# An antibody Fv against an anti-anti-sigma factor

The surface this binder covers is a mostly helical patch on an anti-anti-sigma factor from Couchioplanes caeruleus. It mixes hydrophobic side chains with arginines and an acidic pair, and it runs toward the target's C-terminal tail.

Target sequence: MAGTNVGRQSPRPLVVTCVRRGGGRQRIRVIGDLDASAVAGFHAKVTPLVAPPARIVELDLVGVGFCDVAGGRELLMLRCQAARQQIRLDLVAAHPAVWFLLHLLDEQAWLLHPGQQ

Starting Fv: VH: DVQLQESGPSLVKPSQTLSLTCSVTGDSVALKSWSWIRKFPGNRLEYMGYVNVLGVAYYNPSLKSRISITRDTSKNQYYLDLNSVTTEDTATYYCANRSGTYWGQGTLVTVSA VL: DIVLTQSPATLSVTPGNSVSLSCRASQSVRRALHWYQQKSHESPRLLIKFTTQRESGIPSRFSGSGSGTDFTLSINSVETEDFGMYFCQQNTGDTATFGGGTKLEIK

Backbone model:
Amino acid sequence: MAGTNVGRQSPRPLVVTCVRRGGGRQRIRVIGDLDASAVAGFHAKVTPLVAPPARIVELDLVGVGFCDVAGGRELLMLRCQAARQQIRLDLVAAHPAVWFLLHLLDEQAWLLHPGQQ
Amino acid sequence: DVQLQESGPSLVKPSQTLSLTCSVTGDSVALKSWSWIRKFPGNRLEYMGYVNVLGVAYYNPSLKSRISITRDTSKNQYYLDLNSVTTEDTATYYCANRSGTYWGQGTLVTVSA
Amino acid sequence: DIVLTQSPATLSVTPGNSVSLSCRASQSVRRALHWYQQKSHESPRLLIKFTTQRESGIPSRFSGSGSGTDFTLSINSVETEDFGMYFCQQNTGDTATFGGGTKLEIK
Repeated sequence: MAGTNVGRQSPRPLVVTCVRRGGGRQRIRVIGDLDASAVAGFHAKVTPLVAPPARIVELDLVGVGFCDVAGGRELLMLRCQAARQQIRLDLVAAHPAVWFLLHLLDEQAWLLHPGQQ
Repeated sequence: DVQLQESGPSLVKPSQTLSLTCSVTGDSVALKSWSWIRKFPGNRLEYMGYVNVLGVAYYNPSLKSRISITRDTSKNQYYLDLNSVTTEDTATYYCANRSGTYWGQGTLVTVSA
Repeated sequence: DIVLTQSPATLSVTPGNSVSLSCRASQSVRRALHWYQQKSHESPRLLIKFTTQRESGIPSRFSGSGSGTDFTLSINSVETEDFGMYFCQQNTGDTATFGGGTKLEIK
């Protein structure tokens, strides 16, 4: 087996950054594809960031160039986790791929800022 | 095309539970978010709540102690249960998807002794 | 607890004239403000979503504008089929709220 084959690739890890903005507010930026293969990595990297003492978490998904139903369900699970902890999770920016998926799920109202349409 | 149809009793006695079913054809209940809305006499609309694709429900705070919204994806239906009704719960009840593109025809429920 | 205040409560207009309906939010709803029409004995009908986006099949005489807390539904050259109730709705949080409505009636 060669180390690479055309048409076969390993999933790239998601890049997650978090910047605190004061007053219990922080911003999480995610870069990479959010699909079924990436869900475990997203969960592991992002879930611990959505926890006290944060009160408002701004989720920036401009760097998510692809998102499938499994990715969408993971985003909604994160929102549910945030709500259980009294944390407001705002989807503040999204790539058109995420916007389209939220439309398919009737969840477009969660995207509060249209800036990356 | 997507169609939504409310079904359930038209008359409920005070203190009972109002139970309604929304039957959905032309789309999958499992893949969208689904709402209940009601219209009171006098043309006031109230959003009651919705259930999302995970089956997690979100409720109007004024109803949170009395309301349950659930679904059965195998029957392609979702449900409203409203406990401890009073005459003030008399209204036309609608099912709709969360984006408001599809609505049922509405069903009048009267709460009366 | 976002309160939507619609004005006027009733608007009388002669067909062919243009009107504007106001919806004001008690706090910012950003772009998550939607407009519905409801005629007697009918279900609500989505007209405008996300402040400005006309729903498929809605005539171009309907348009929406505004942002944040102040929103307007405009109807250019009102037709007889346009009379009825108009509601704004916001859904920025976990739930949604409706405005009290504006009745559009023939003058």

Numbering is sequential along each chain. Binder residues are labelled VH or VL, and unlabelled residues belong to the target.

At the start, VH Val53, VH Leu54 and VH Val56 cover Arg73, Leu76, Met77, Cys80 and Leu105. VH Asn97 and VH Ser99 hydrogen-bond to Asp106, while VH Arg98 forms a salt bridge with Glu107. VL Phe50 lies against Trp99, Gln108 and Ala109, and VL Asp94 pairs with Arg79.

Every structure and outcome here is computed, with nothing measured in a laboratory. Each step mutates the template, meaning the best design so far, and is compared with it.

## Step 1: VH N52L and VL Q53R

Against the starting template, VH N52L with VL Q53R is predicted to bind far more weakly. Beforehand, VH Asn52 in CDR-H2 only grazes Glu107, and VL Gln53 in CDR-L2 has no lasting target contact. The mutant cannot be placed reliably on the target. These sparse contacts do not explain the loss, and either mutation could be responsible. Both are dropped.

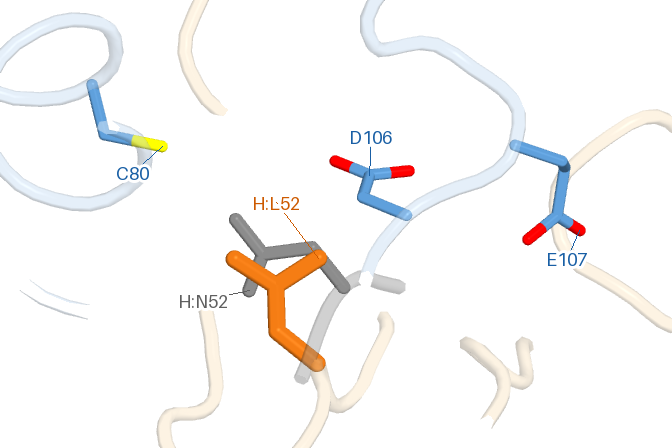
VH N52L is shown with Cys80, Asp106 and Glu107, with the old side chain gray, the new one orange and target residues blue. These views use one predicted model apiece and draw its polar contacts as dashes; the description keeps to bonds found in a majority of the models.

## Step 2: VH S99R and VL F50V

The computed verdict on VH S99R with VL F50V is greatly reduced binding. VH Ser99 hydrogen-bonds to Asp106, whereas the arginine rests against Glu107. VL Val50 touches Trp110 instead of the patch the phenylalanine covers.

The whole pose shifts. VH Arg98 gains a salt bridge with Asp106 and VL Asn91 bonds to Gln108, but bonds to the Leu104 and Leu105 backbone disappear, as does packing against Cys80. The gains apparently fail to compensate, and the template stays.

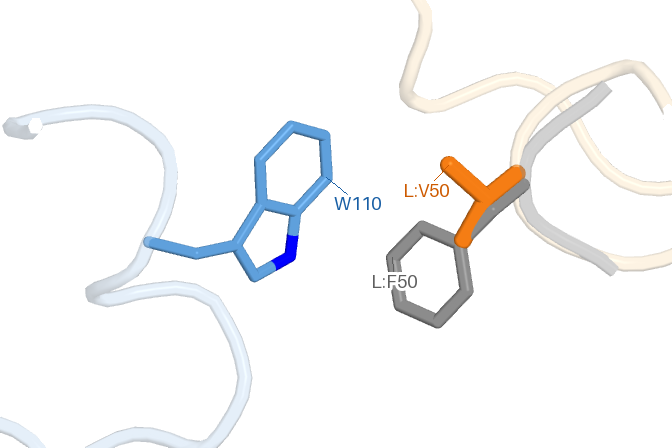
VL F50V is shown with Trp110, with the old binder laid onto the new pose.

## Step 3: VL A32N

If VL A32N is introduced, binding is predicted to improve. The alanine in CDR-L1 makes no persistent contact, while asparagine hydrogen-bonds to the backbone of Ala109. VH Ser33 also gains a backbone-to-backbone bond with Leu105. The longer, polar side chain probably reaches a partner that a methyl group cannot use. This mutation joins the template.

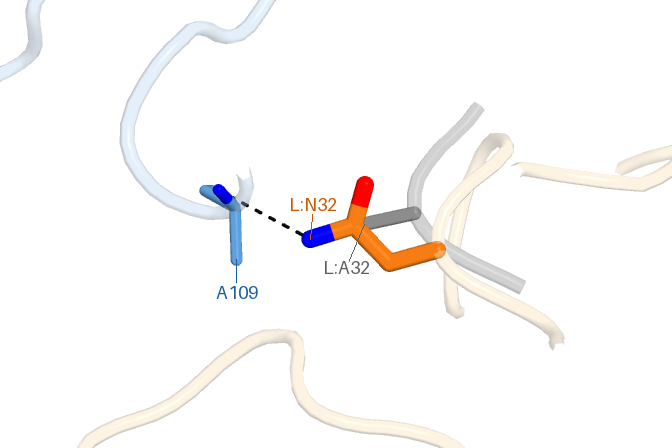
VL A32N is shown with Ala109.

## Step 4: VL G93Y

The CDR-L3 mutation VL G93Y leaves predicted binding about as it is. Glycine has no regular partner, and the tyrosine lies against Arg88. Aromatic rings can stack well with arginine, but this contact brings no evident benefit. The template is unchanged.

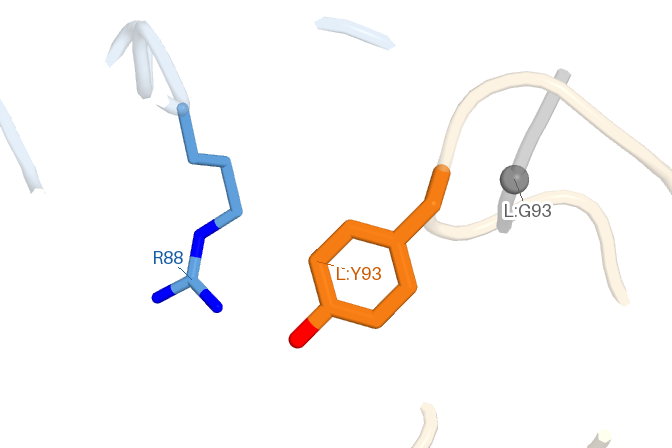
VL G93Y is shown with Arg88.

## Step 5: VL R30G

Compared with the template, VL R30G is weaker in the prediction. The arginine in CDR-L1 leans against Leu112, and glycine keeps no consistent contact. Losing that packing with nothing in return is a plausible cost in this template, so the arginine stays.

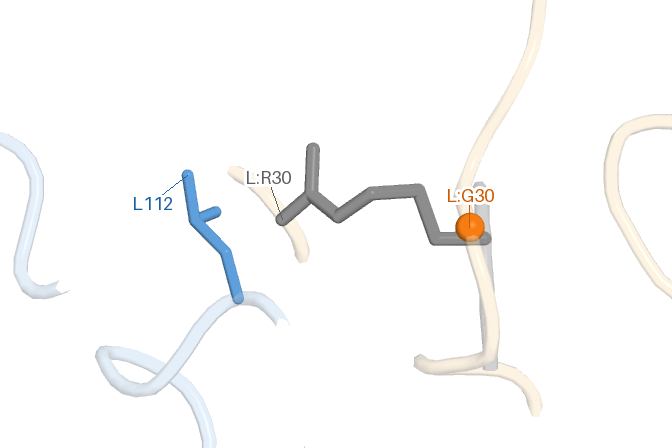
VL R30G is shown with Leu112.

## Step 6: VH N52S

The modelled verdict on VH N52S is sharply reduced binding. As in step 1, replacing the asparagine leaves no dependable pose, but here it is the only change. Its light touch on Glu107 hardly accounts for this. VH Asn52 may help shape CDR-H2 in a way that serine, and perhaps leucine, cannot. It is retained.

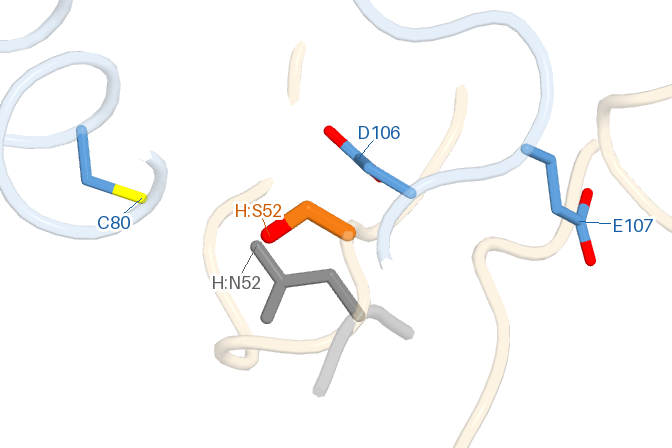
VH N52S is shown with Cys80, Asp106 and Glu107.

## Step 7: VH V53L

With VH V53L, binding is expected to stay about the same. Valine touches Leu105, and its backbone hydrogen-bonds to Arg73. Leucine keeps Leu105 and reaches Leu76, but the bond is gone. The trade seems even, and valine remains in the template.

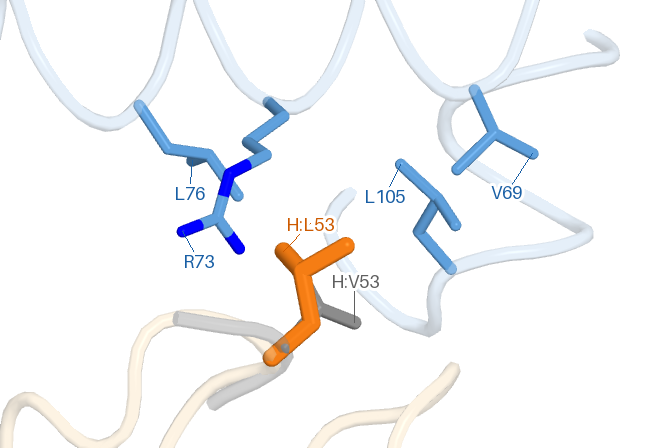
VH V53L is shown with Val69, Arg73, Leu76 and Leu105.

## Step 8: VH S99K

The CDR-H3 mutation VH S99K greatly weakens predicted binding. The serine hydrogen-bonds to Asp106, while the lysine mutant has no trustworthy pose. A positive charge looks attractive beside an acidic pair, yet both lysine here and arginine in step 2 appear in much poorer designs. The position probably needs a short side chain, and serine stays.

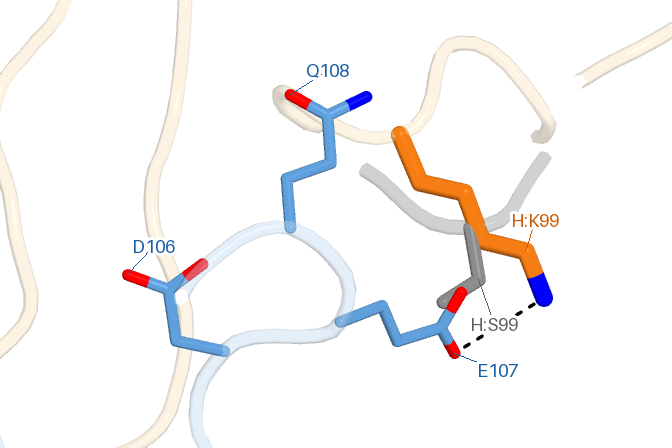
VH S99K is shown with Asp106, Glu107 and Gln108.

## Step 9: VH R98K and VL F50S

Relative to the template, VH R98K with VL F50S is computed to be far weaker. In the template, VH Arg98 pairs with Glu107 despite sitting near the like-charged Arg79, and VL Phe50 covers Gln108 and Ala109. The mutant's placement is uncertain. Lysine keeps the charge but changes the bonding geometry, while serine removes the aromatic surface. Either could matter, and neither is kept.

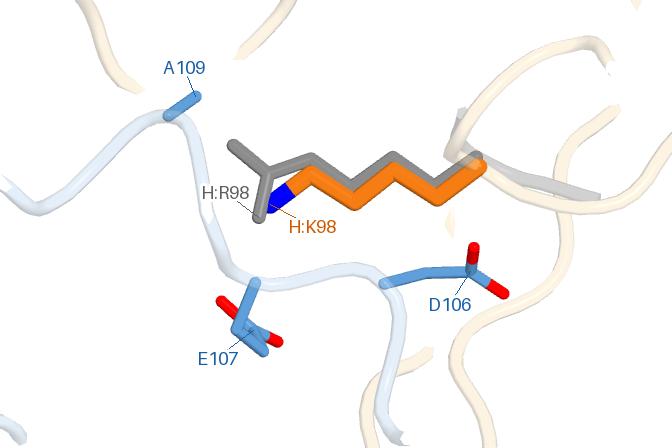
VH R98K is shown with Asp106, Glu107 and Ala109, with the variant laid onto the earlier design's pose.

## Step 10: VH S33G and VL D94W

The predicted verdict on VH S33G with VL D94W is much reduced binding. VH Ser33 in CDR-H1 hydrogen-bonds to the Leu105 backbone and to Glu107, while VL Asp94 by now only brushes Arg79. No convincing pose emerges for the mutant. Glycine might loosen its loop, or tryptophan might crowd the interface, but the two cannot be separated. The template stands.

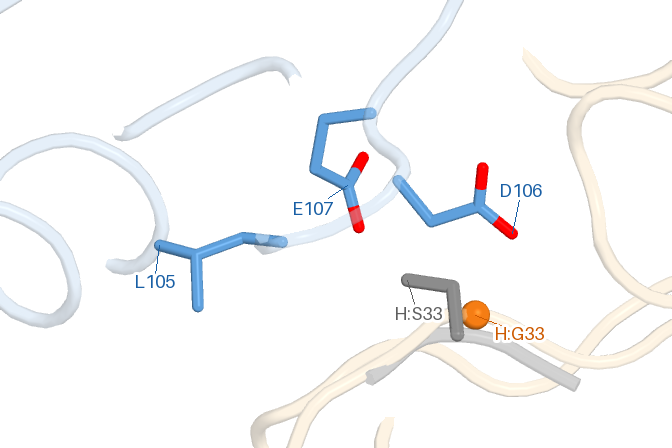
VH S33G is shown with Leu105, Asp106 and Glu107.

## Step 11: VL R31M

If VL R31M is introduced, modelled binding stays about the same. The arginine in CDR-L1 rests against Pro114, and methionine finds no stable partner. That contact with the tail seems to contribute little at this stage. The mutation is not carried forward.

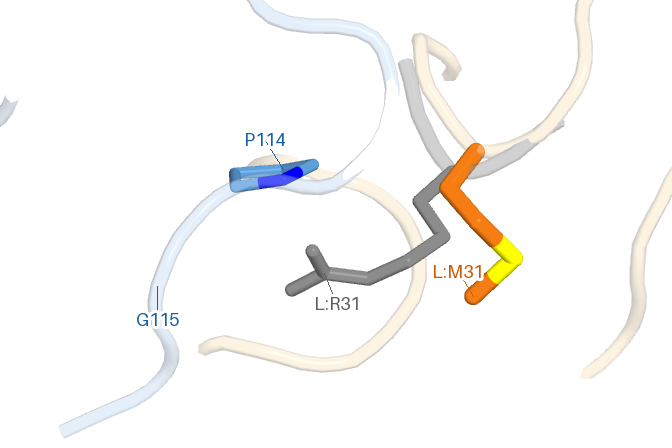
VL R31M is shown with Pro114 and Gly115.

## Step 12: VL R30N

The CDR-L1 mutation VL R30N leaves computed binding essentially as it is. Asparagine only skims Leu112, where arginine makes fuller contact. Taken with step 5, this suggests that the charge is dispensable, although having a side chain helps in this template. Arginine stays.

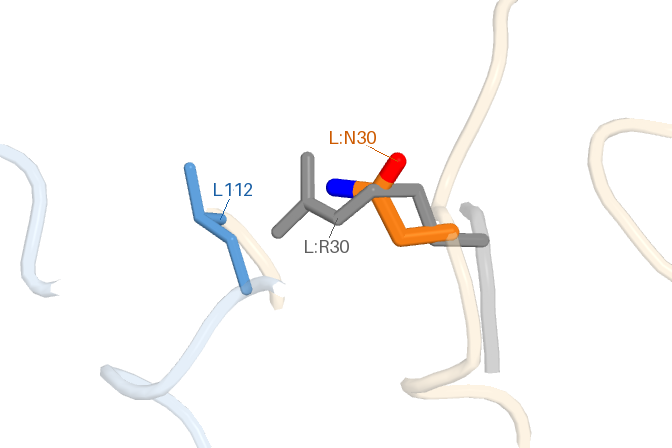
VL R30N is shown with Leu112.

## Step 13: VH S33A

Against the template, VH S33A is predicted to be stronger. The serine's hydrogen bonds with Leu105 and Glu107 give way to a bond from the alanine's backbone to Asp106. The hydroxyl is therefore dispensable. Alanine may let the backbone settle against Asp106 while staying less flexible than the glycine of step 10. It enters the template alongside VL A32N.

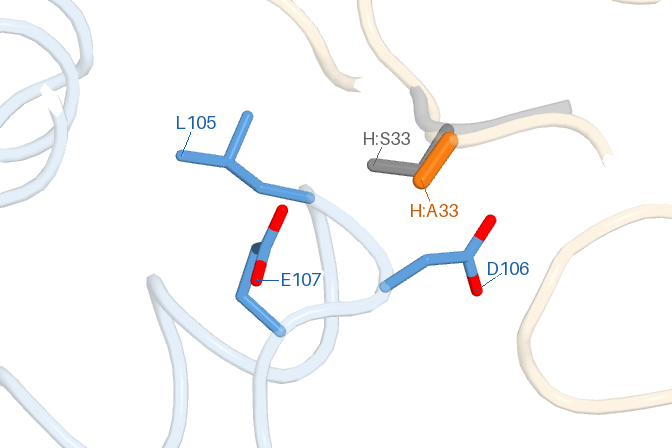
VH S33A is shown with Leu105, Asp106 and Glu107.

## Step 14: VL R30G

The computed verdict on VL R30G, now in the template carrying VH Ala33, is reduced binding. Once again the contact with Leu112 is lost and glycine gains no steady replacement. The result agrees with step 5, and the template is unchanged.

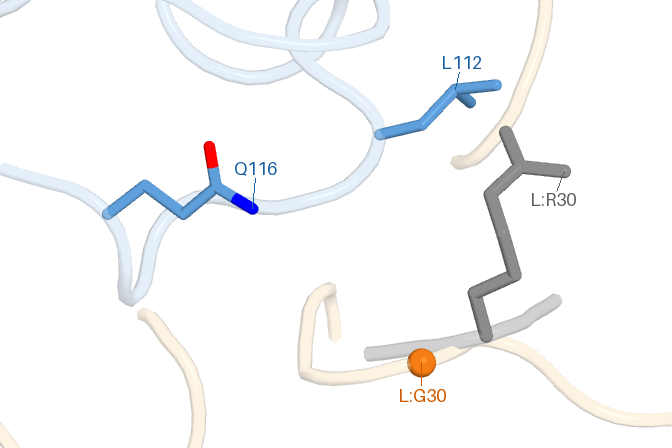
VL R30G is shown with Leu112 and Gln116.

## Step 15: VL R30G and VL G93Y

If VL R30G and VL G93Y are introduced together, binding is expected to improve. VL Gly30 gives up Leu112 and lightly touches His113, Gly115 and Gln116. VL Tyr93 now lies against Arg79 and Trp110, rather than Arg88 as in step 4. VL Asn91 gains contact with Ala109 as VL Phe50 loses it, and VH Arg71 no longer sits close to the like-charged Arg73.

Removing the arginine may let the light chain reseat so that the tyrosine finds a better site. However, VL G93Y is never tested alone with VH Ala33, so cooperation between the pair remains an inference. Both mutations are kept.

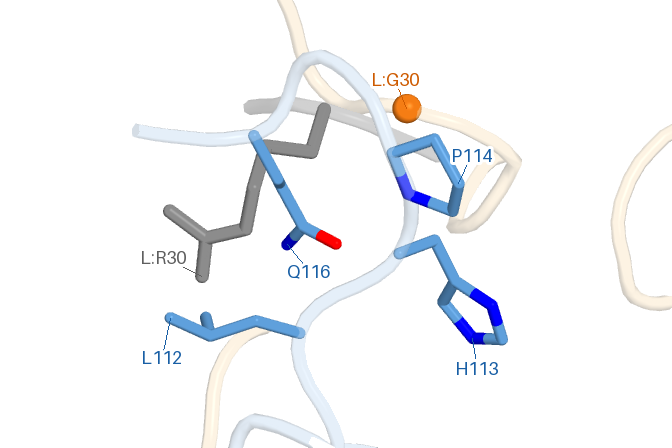
VL R30G is shown with Leu112, His113, Pro114 and Gln116.

## The resulting design

The best design overall carries VH S33A, VL R30G, VL A32N and VL G93Y. It is predicted to bind far better than the starting Fv, with a confidently modelled interface.

Final Fv: VH: DVQLQESGPSLVKPSQTLSLTCSVTGDSVALKAWSWIRKFPGNRLEYMGYVNVLGVAYYNPSLKSRISITRDTSKNQYYLDLNSVTTEDTATYYCANRSGTYWGQGTLVTVSA VL: DIVLTQSPATLSVTPGNSVSLSCRASQSVGRNLHWYQQKSHESPRLLIKFTTQRESGIPSRFSGSGSGTDFTLSINSVETEDFGMYFCQQNTYDTATFGGGTKLEIK

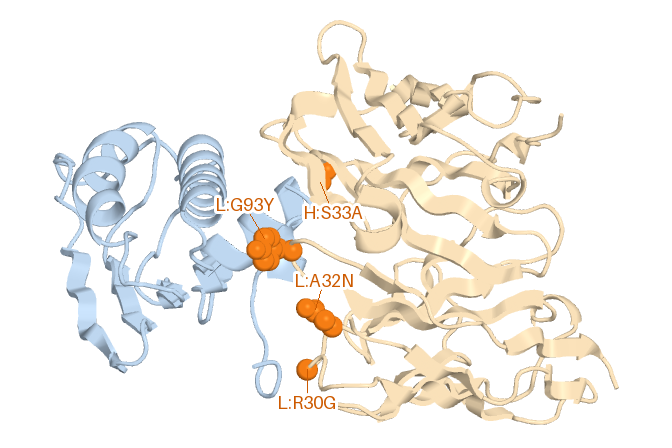
The whole final complex is shown with the target pale blue, the binder pale orange and side chains that differ from the start as orange spheres.

## What this target wants from a binder

The predictions favor compact hydrogen-bonding partners around Asp106: VH Asn97, VH Ser99 and the backbone of VH Ala33. VH Lys32 lies alongside and bonds to the Leu104 backbone. Aliphatic side chains at VH positions 53 and 54 suit the patch formed by Arg73, Leu76, Met77 and Leu105.

On the light chain, the models favor aromatic rings, with VL Phe50 against Trp99 and Gln108, and VL Tyr93 against Arg79 and Trp110 when accompanied by VL Gly30. The tail offers hydrogen bonds, from the Gly115 backbone to VL Ser28 and from His113 to VL Arg31. Asparagine is favored at VL position 32, although its bond to Ala109 is not evident in the final model.

The predictions argue against replacing VH Asn52, placing a long basic residue at VH position 99, or making VL R30G alone. Shrinking VL Phe50 also looks risky, though it is only tested alongside other mutations.